User: The target is the DNA-binding transcriptional regulator BolA from Acidithiobacillaceae.

Target sequence: MNQQVLEQLIEDALHPEFLEIKDRSKAHSSHEQSDGGGHYELRIVCHQFEGMAPLARHRLVNAATESVREKIHALAVKAYTPDEFAALNKPRTQRPTISLNTQ

Starting minibinder: SRALVKKFAKKAEKIAKKYAKKFKGDPESLAFLKLDAELVKEQMERLEDEEDEKEMEKYLKAQLKWMEKHLRKQLKKMRARRAQ

Co-folded model of the target and the binder:
């Protein structure tokens, strides 16, 4: 499965303010991965997660990817609202940052 | 629900140990197992703040079932390679 397909499914269903997908199988730099892939880590920021409990958010992501579910072996999701994400990155000067480089 | 996550992470480790024995001598399958077990535990940990314990337990059981489903598929692939 192409990672762009997974990205497009999530974008079309959830319209995230931010989406980052990592294929954890690529840390395994084997070129013989005929069955490699399918191990994904997601960071996603969506306004529509407001008022939702953590599990409900993960269920929305799972629903968005249902058409390719059999090609997803494992999916680790960090799901935030914009306000929650800004609060995690809050500096001493309270400058809002949508910096997605470092955690 | 930290206690629930801790309980199910231990169950995931037991499944991983079971399949590590089955995958002995097959580096591809052992690598698959390691990634699968790591991501399942990470997903569980990301949900430890969930307060609905009934729904959380239902979800965690489904996660373990999904994990083992894919490990069984990998085991079939490994055995097919060896049987030629």
């Amino acid at each position: 499965m192409n990672q762009q397909v997974l990205e497009q499914l999530i974008e079309d269903a959830l319209h995230p303010e931010f989406l980052e997908i990592k294929d954890r199988s690529k840390a395994h730099s084997s070129h013989e991965q005929s069955d490699g892939g399918g191990h994904y880590e997601l960071r996603i920021v969506c306004h529509q997660f407001e008022g939702m409990a953590p599990l409900a958010r993960h269920r929305l992501v799972n629903a968005a990817t249902e058409s390719v579910r059999e090609k997803i072996h494992a999916l680790a999701v960090k799901a935030y609202t914009p306000d929650e994400f800004a609060a995690l990155n809050k500096p001493r000067t309270q400058r809002p940052t949508i910096s997605l480089n470092t955690q | 629900s930290r206690a629930l996550v801790k309980k199910f992470a231990k169950k995931a480790e037991k499944i991983a140990k079971k399949y590590a024995k089955k995958f002995k001598g097959d580096p591809e399958s052992l690598a698959f197992l390691k990634l699968d077990a790591e991501l399942v535990k990470e997903q569980m940990e990301r949900l430890e703040d969930e307060e609905d314990e009934k729904e959380m337990e239902k979800y965690l059981k489904a996660q373990l079932k999904w994990m083992e489903k894919h490990l069984r598929k990998q085991l079939k692939k490994m055995r097919a390679r060896r049987a030629q």

Expert: All structures and binding effects here are computed predictions, not measurements.

User: The first candidate is R46D, in helix 2. Binder Arg46 forms a salt bridge with target Glu41 and lies against target Lys78. Would this change strengthen the grip?

Expert: Yes, it strengthens predicted binding and becomes the reference. Asp46 hydrogen-bonds to target His58 and still touches target Lys78. Removing a positive charge beside that lysine probably outweighs the lost salt bridge.

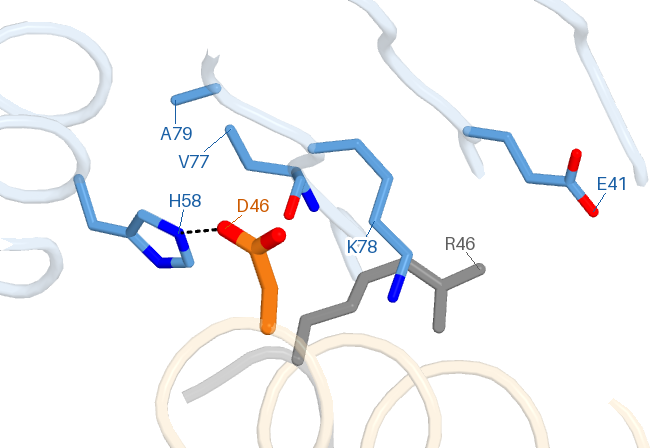
R46D near target Glu41, His58 and Lys78, with the old side chain gray, the new one orange and target residues blue. The close-ups each come from a single predicted structure, whose polar contacts are dashed; the text counts only contacts that most of the models share.

User: Binder Glu55, in helix 3, forms a salt bridge with target Arg59. Should I prioritize E55Y?

Expert: No, predicted binding falls sharply. Tyr55 rests against target Leu55 and hydrogen-bonds to target Arg59, but these neutral contacts apparently cannot replace the charge pair.

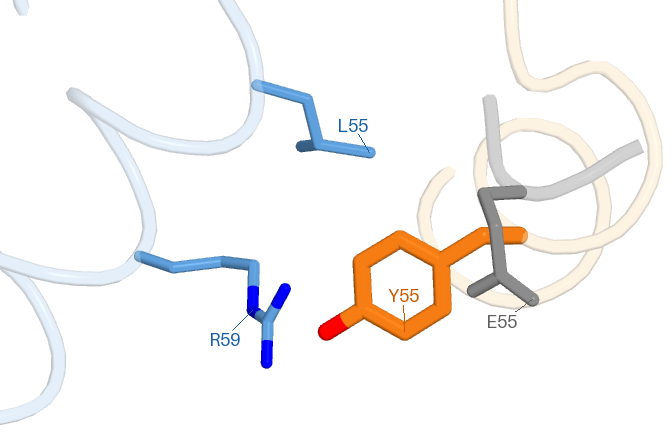
E55Y beside target Leu55 and Arg59.

User: Binder Asp36 hydrogen-bonds to target His39, binder Asp46 to target His58, and binder Glu50 to the backbone of target Leu55. Estimate the effect of D36L, D46W and E50F together.

Expert: They likely impair binding severely. No reliable bound arrangement emerges. Three acidic groups become hydrophobic at once, so this candidate cannot assign blame.

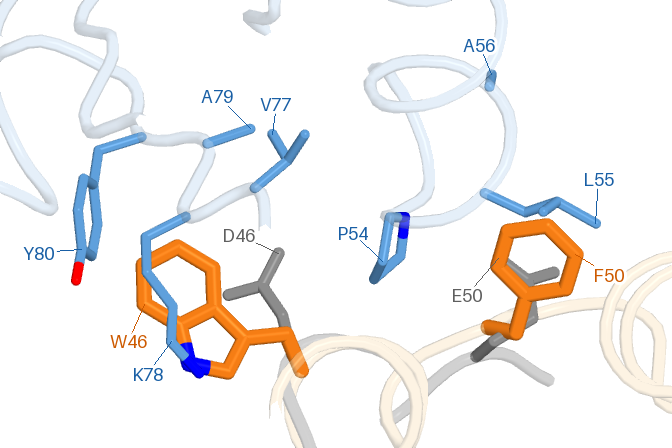
D46W and E50F laid onto the reference pose, near target Leu55 and Lys78.

User: Binder His70, in helix 3, rests against target His73. Does H70K impair binding?

Expert: Yes, modelled binding is impaired. Lys70 keeps that contact and bonds to the backbone of target Glu70, but binder Trp66 loses its hydrogen bond to target Ile72. A long, charged side chain may unsettle this patch.

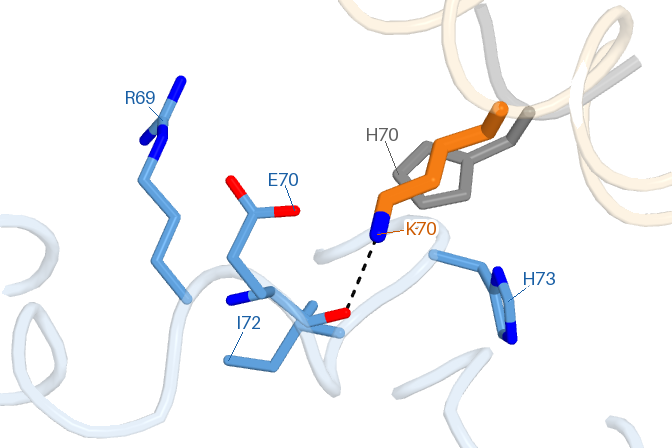
H70K near target Glu70, Ile72 and His73.

User: Binder Leu39, in helix 2, sits among target Arg24, His39, Ala74 and Ala76. What does L39Q do to affinity?

Expert: It greatly reduces predicted affinity. Gln39 keeps those neighbors and bonds to the backbone of target Tyr40, while binder Asp46 loses target His58. Burying a polar amide against the target's alanines is probably costly.

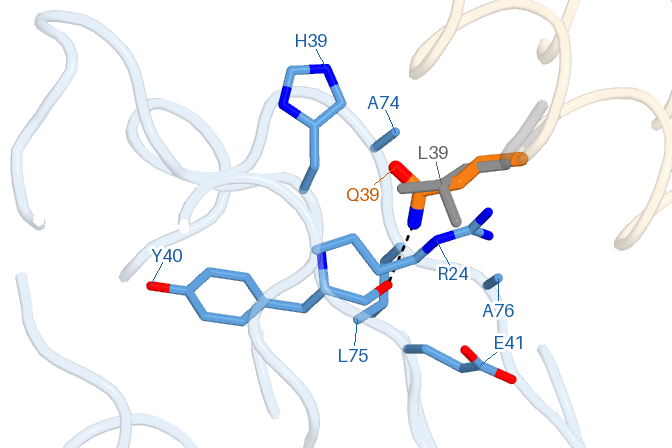
L39Q among target His39, Tyr40, Ala74 and Ala76.

User: Binder Ala31, Asp36 and Glu55 contact target His28, His39 and Arg59, respectively. Could A31L, D36S and E55L together give a tighter hold?

Expert: No, a much looser hold is predicted, and the binder cannot be placed with confidence. Losing the Glu55 salt bridge may contribute, as with E55Y, but no change is isolated here.

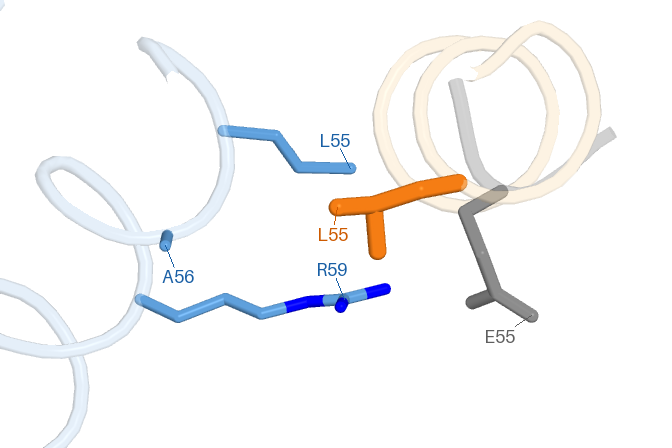
E55L laid onto the reference pose, near target Leu55 and Arg59.

User: Binder Gln43, in helix 2, touches target Ala76 and hydrogen-bonds to target His58 and the Val77 backbone. Would Q43M strengthen the grip?

Expert: No, predicted binding stays roughly where it was. Met43 only grazes target His58, Leu75 and Ala76. The contacts do not explain why losing the hydrogen bonds costs so little.

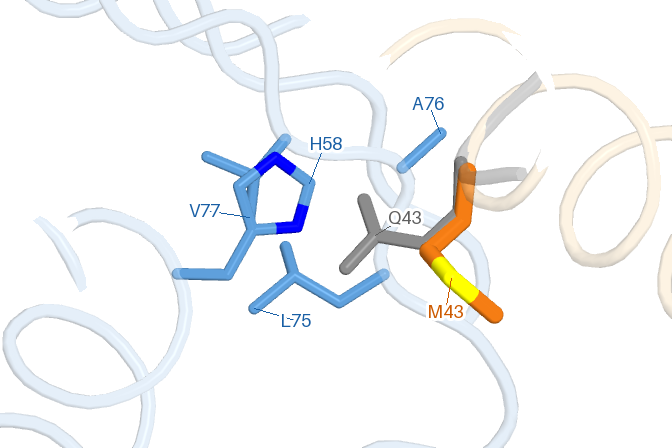
Q43M near target His58, Ala76 and Val77.

User: Binder Glu50, in a loop, lies against target Leu55 and bonds to its backbone. Should I prioritize E50F alone?

Expert: No, computed binding drops steeply, with no dependable pose. Phenylalanine cannot make that hydrogen bond, which may anchor the loop. This change could account for the earlier result with D36L and D46W, though it does not show that those are harmless.

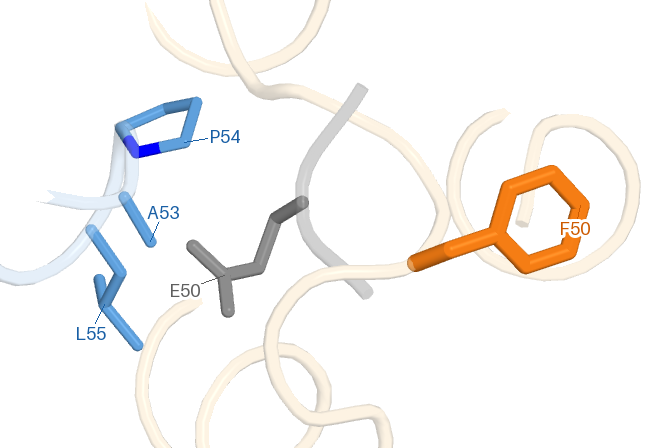
E50F laid onto the reference pose, beside target Pro54 and Leu55.

User: Estimate the effect of L39F, at the binder leucine lying among target Arg24, His39, Ala74 and Ala76.

Expert: It likely impairs binding. Phe39 also reaches target Tyr40, but binder Gln43 loses contact with target Ala76. Taken with L39Q, this suggests that the site prefers a nonpolar side chain of moderate size.

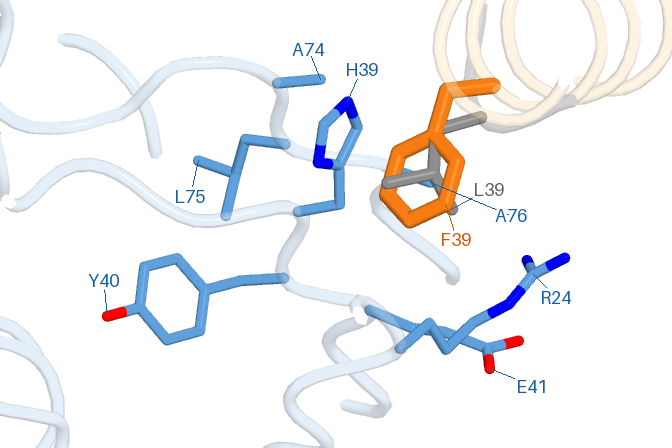
L39F among target Arg24, Tyr40, Ala74 and Ala76.

User: Binder Lys69, in helix 3, forms a salt bridge with target Glu70. Does K69L impair binding?

Expert: Yes, in the prediction it does. Leu69 makes no lasting target contact, and binder Trp66 loses contacts with target Glu70 and Ile72. The charge pair probably helps seat this helix.

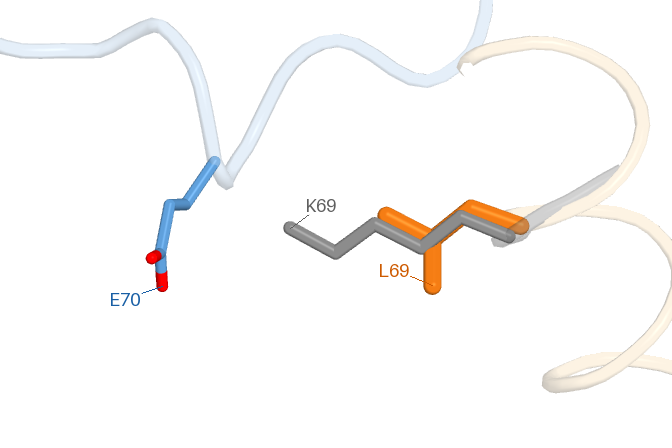
K69L beside target Glu70.

User: Binder Glu42, in helix 2, pairs with target Arg24 and sits near target Glu41. What does E42M do to affinity?

Expert: It raises predicted affinity and joins R46D in the reference. Met42 lies against target Glu41. Relieving repulsion between the glutamates seems worth more than the salt bridge.

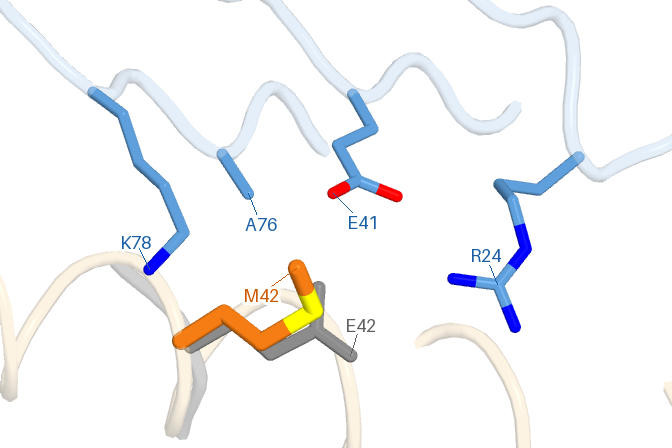
E42M near target Arg24 and Glu41.

User: Binder Glu28, early in helix 2, hydrogen-bonds to target Ser30. Could E28Q tighten the hold?

Expert: No, the modelled hold stays similar, so the reference stands. Gln28 only brushes target Ser30, Glu32 and Gln33, suggesting that the original bond contributes little.

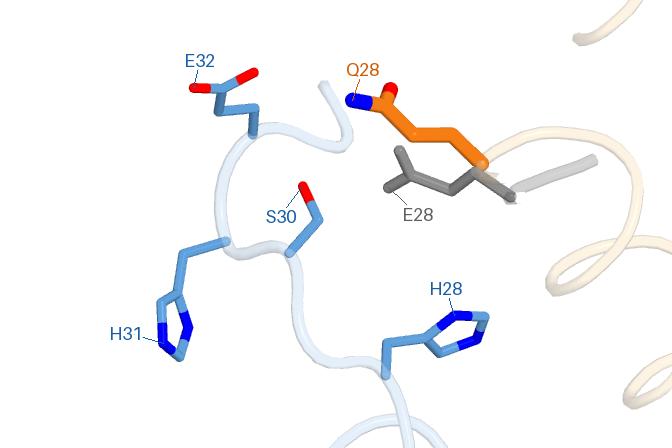
E28Q near target Ser30 and Glu32.

User: Binder Arg2, in helix 1, has no persistent target contact. Would R2K strengthen the grip?

Expert: No, expected binding is about the same. Lys2 also stays clear of the target and keeps the positive charge, which probably explains the result.

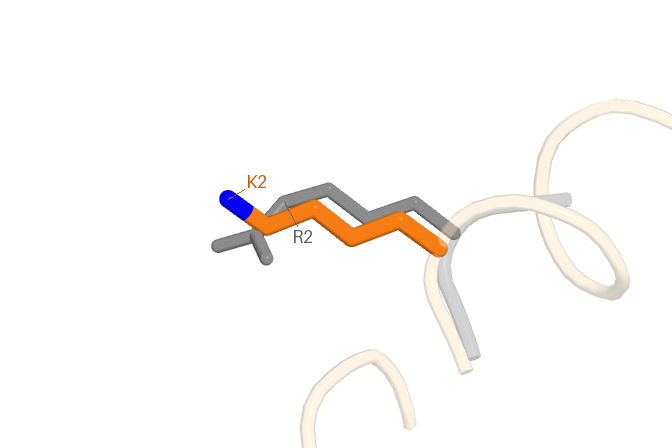
R2K, with no target residue close enough to draw.

User: Binder Leu35, in helix 2, rests against target Arg24 and His39. Should I prioritize L35I?

Expert: Yes, predicted binding rises, and this becomes the reference. Ile35 keeps the same partners, while binder Leu39 gains contact with target Arg24, and binder Gln43 with target His58 and the Val77 backbone. Branching closer to the backbone may seat the helix better.

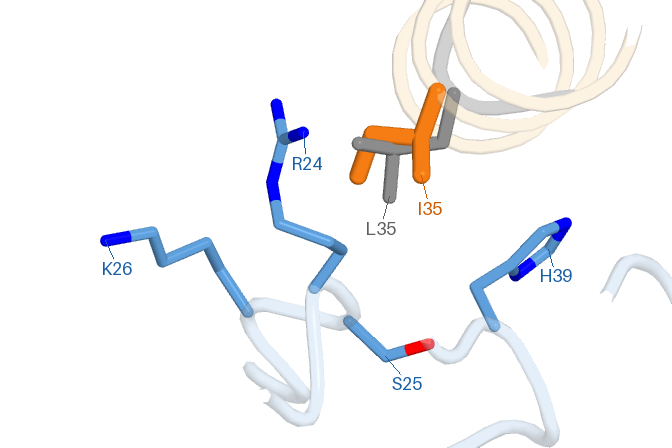
L35I beside target Arg24 and His39.

User: Binder Asp46 now contacts target His58 and Val77 through Ala79. In helix 3, binder Trp66 touches target Arg69 and Glu70 and bonds to the target backbone at Ile72 and His73, while binder Arg81 has no regular partner. Estimate the effect of D46G, W66R and R81K together.

Expert: They likely impair binding. Gly46 scarcely reaches the target, and Lys81 stays free. Arg66 bonds to the backbones of target Arg69 and Ile72, close to the former's positive charge. Glycine's lost contacts and flexibility could matter, as could repulsion, but the effects are not separated.

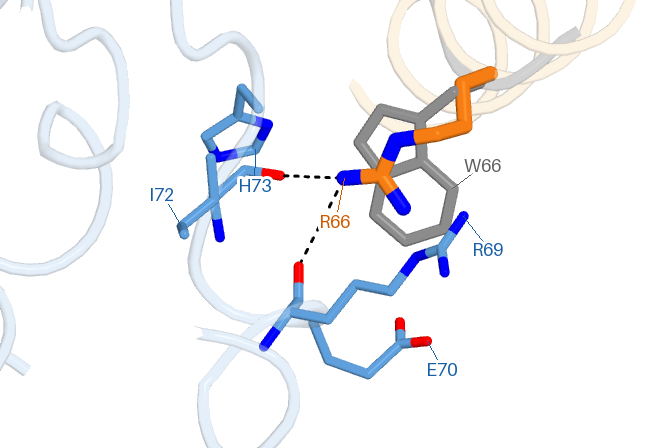
W66R near target Arg69, Ile72 and His73.

User: Binder Glu45, in helix 2, only grazes target Lys78. Does E45D impair binding?

Expert: Yes, predicted binding is severely impaired. Asp45 has no stable partner, and binder Asp36, Leu39 and Gln43 lose interactions with target His39, Tyr40 and Val77, respectively. The local contact hardly explains so large a drop; aspartate's lower helix propensity may contribute.

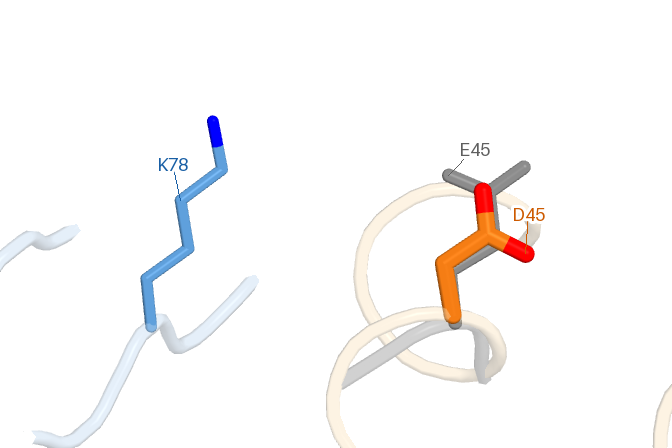
E45D near target Lys78.

User: Binder Gln43 touches target Ala76 and bonds to target His58 and the Val77 backbone. What does Q43E do to affinity?

Expert: It leaves computed affinity about the same, and the reference keeps glutamine. Glu43 preserves those interactions, probably because its shape is so similar.

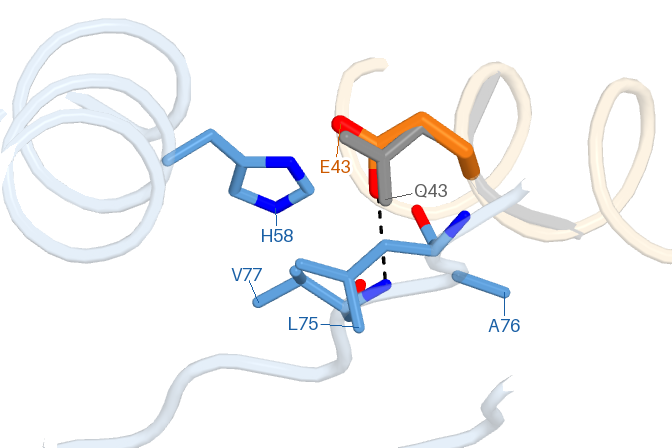
Q43E near target His58, Ala76 and Val77.

User: Binder Asp46 contacts target His58 and Val77 through Ala79, binder Trp66 lies along target Arg69, Glu70, Ile72 and His73, and binder His70 touches target His73. Could D46N, W66R and H70V together tighten the hold?

Expert: Yes, a tighter hold is predicted, making this the reference. Asn46 bonds to the target backbone at Val77, Arg66 does so at Arg69 and Ile72, and Val70 rests on target His73. Binder Tyr59 also gains a hydrogen bond to target His58. Backbone bonding and compact packing may help, but no single change earns the credit, and W66R also appears in a losing candidate.

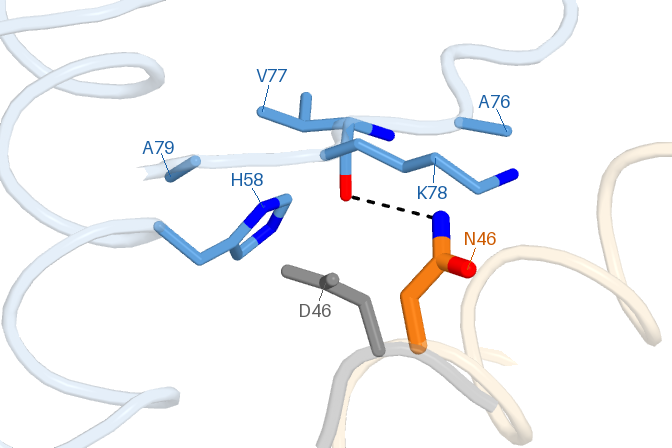
D46N near target His58, Val77 and Lys78.

User: Which candidate is best overall?

Expert: That last one, which is predicted to bind far better than the start. Relative to the starting sequence, it carries L35I, E42M, R46N, W66R and H70V.

Final sequence: SRALVKKFAKKAEKIAKKYAKKFKGDPESLAFLKIDAELVKMQMENLEDEEDEKEMEKYLKAQLKRMEKVLRKQLKKMRARRAQ

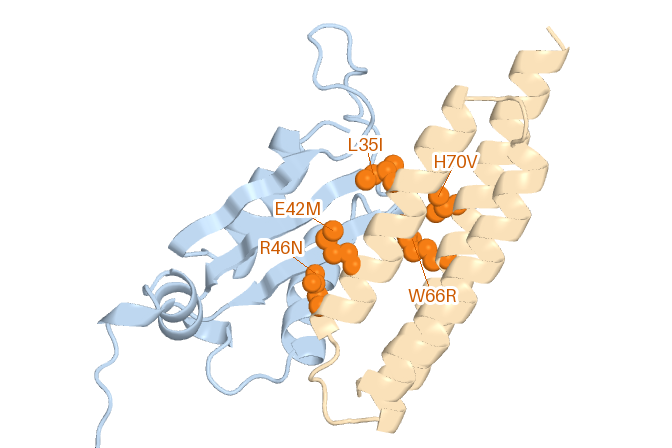
The final complex, with the target pale blue, the binder pale orange and side chains that differ from the start as orange spheres.

User: What does this target want from a binder?

Expert: The predictions favor a nonpolar stripe on binder helix 2, with Ile35, Leu39 and Met42 covering target Arg24, His39, Glu41, Ala74 and Ala76. Beside it, binder position 46 suits a short polar side chain, aspartate or, in the final combination, asparagine. Position 43 tolerates glutamine, glutamate or methionine.

They also favor keeping binder Glu45, along with Glu50 for the target Leu55 backbone, Glu55 for target Arg59 and Lys69 for target Glu70. Binder Arg66 and Val70 are supported only together with Asn46.

On the binder, they argue against a polar or aromatic residue at 39, a shortened side chain at 45, hydrophobic replacements at 50, 55 or 69, and like charges facing target Glu41 or Lys78, even when those charges form a salt bridge with another neighbor.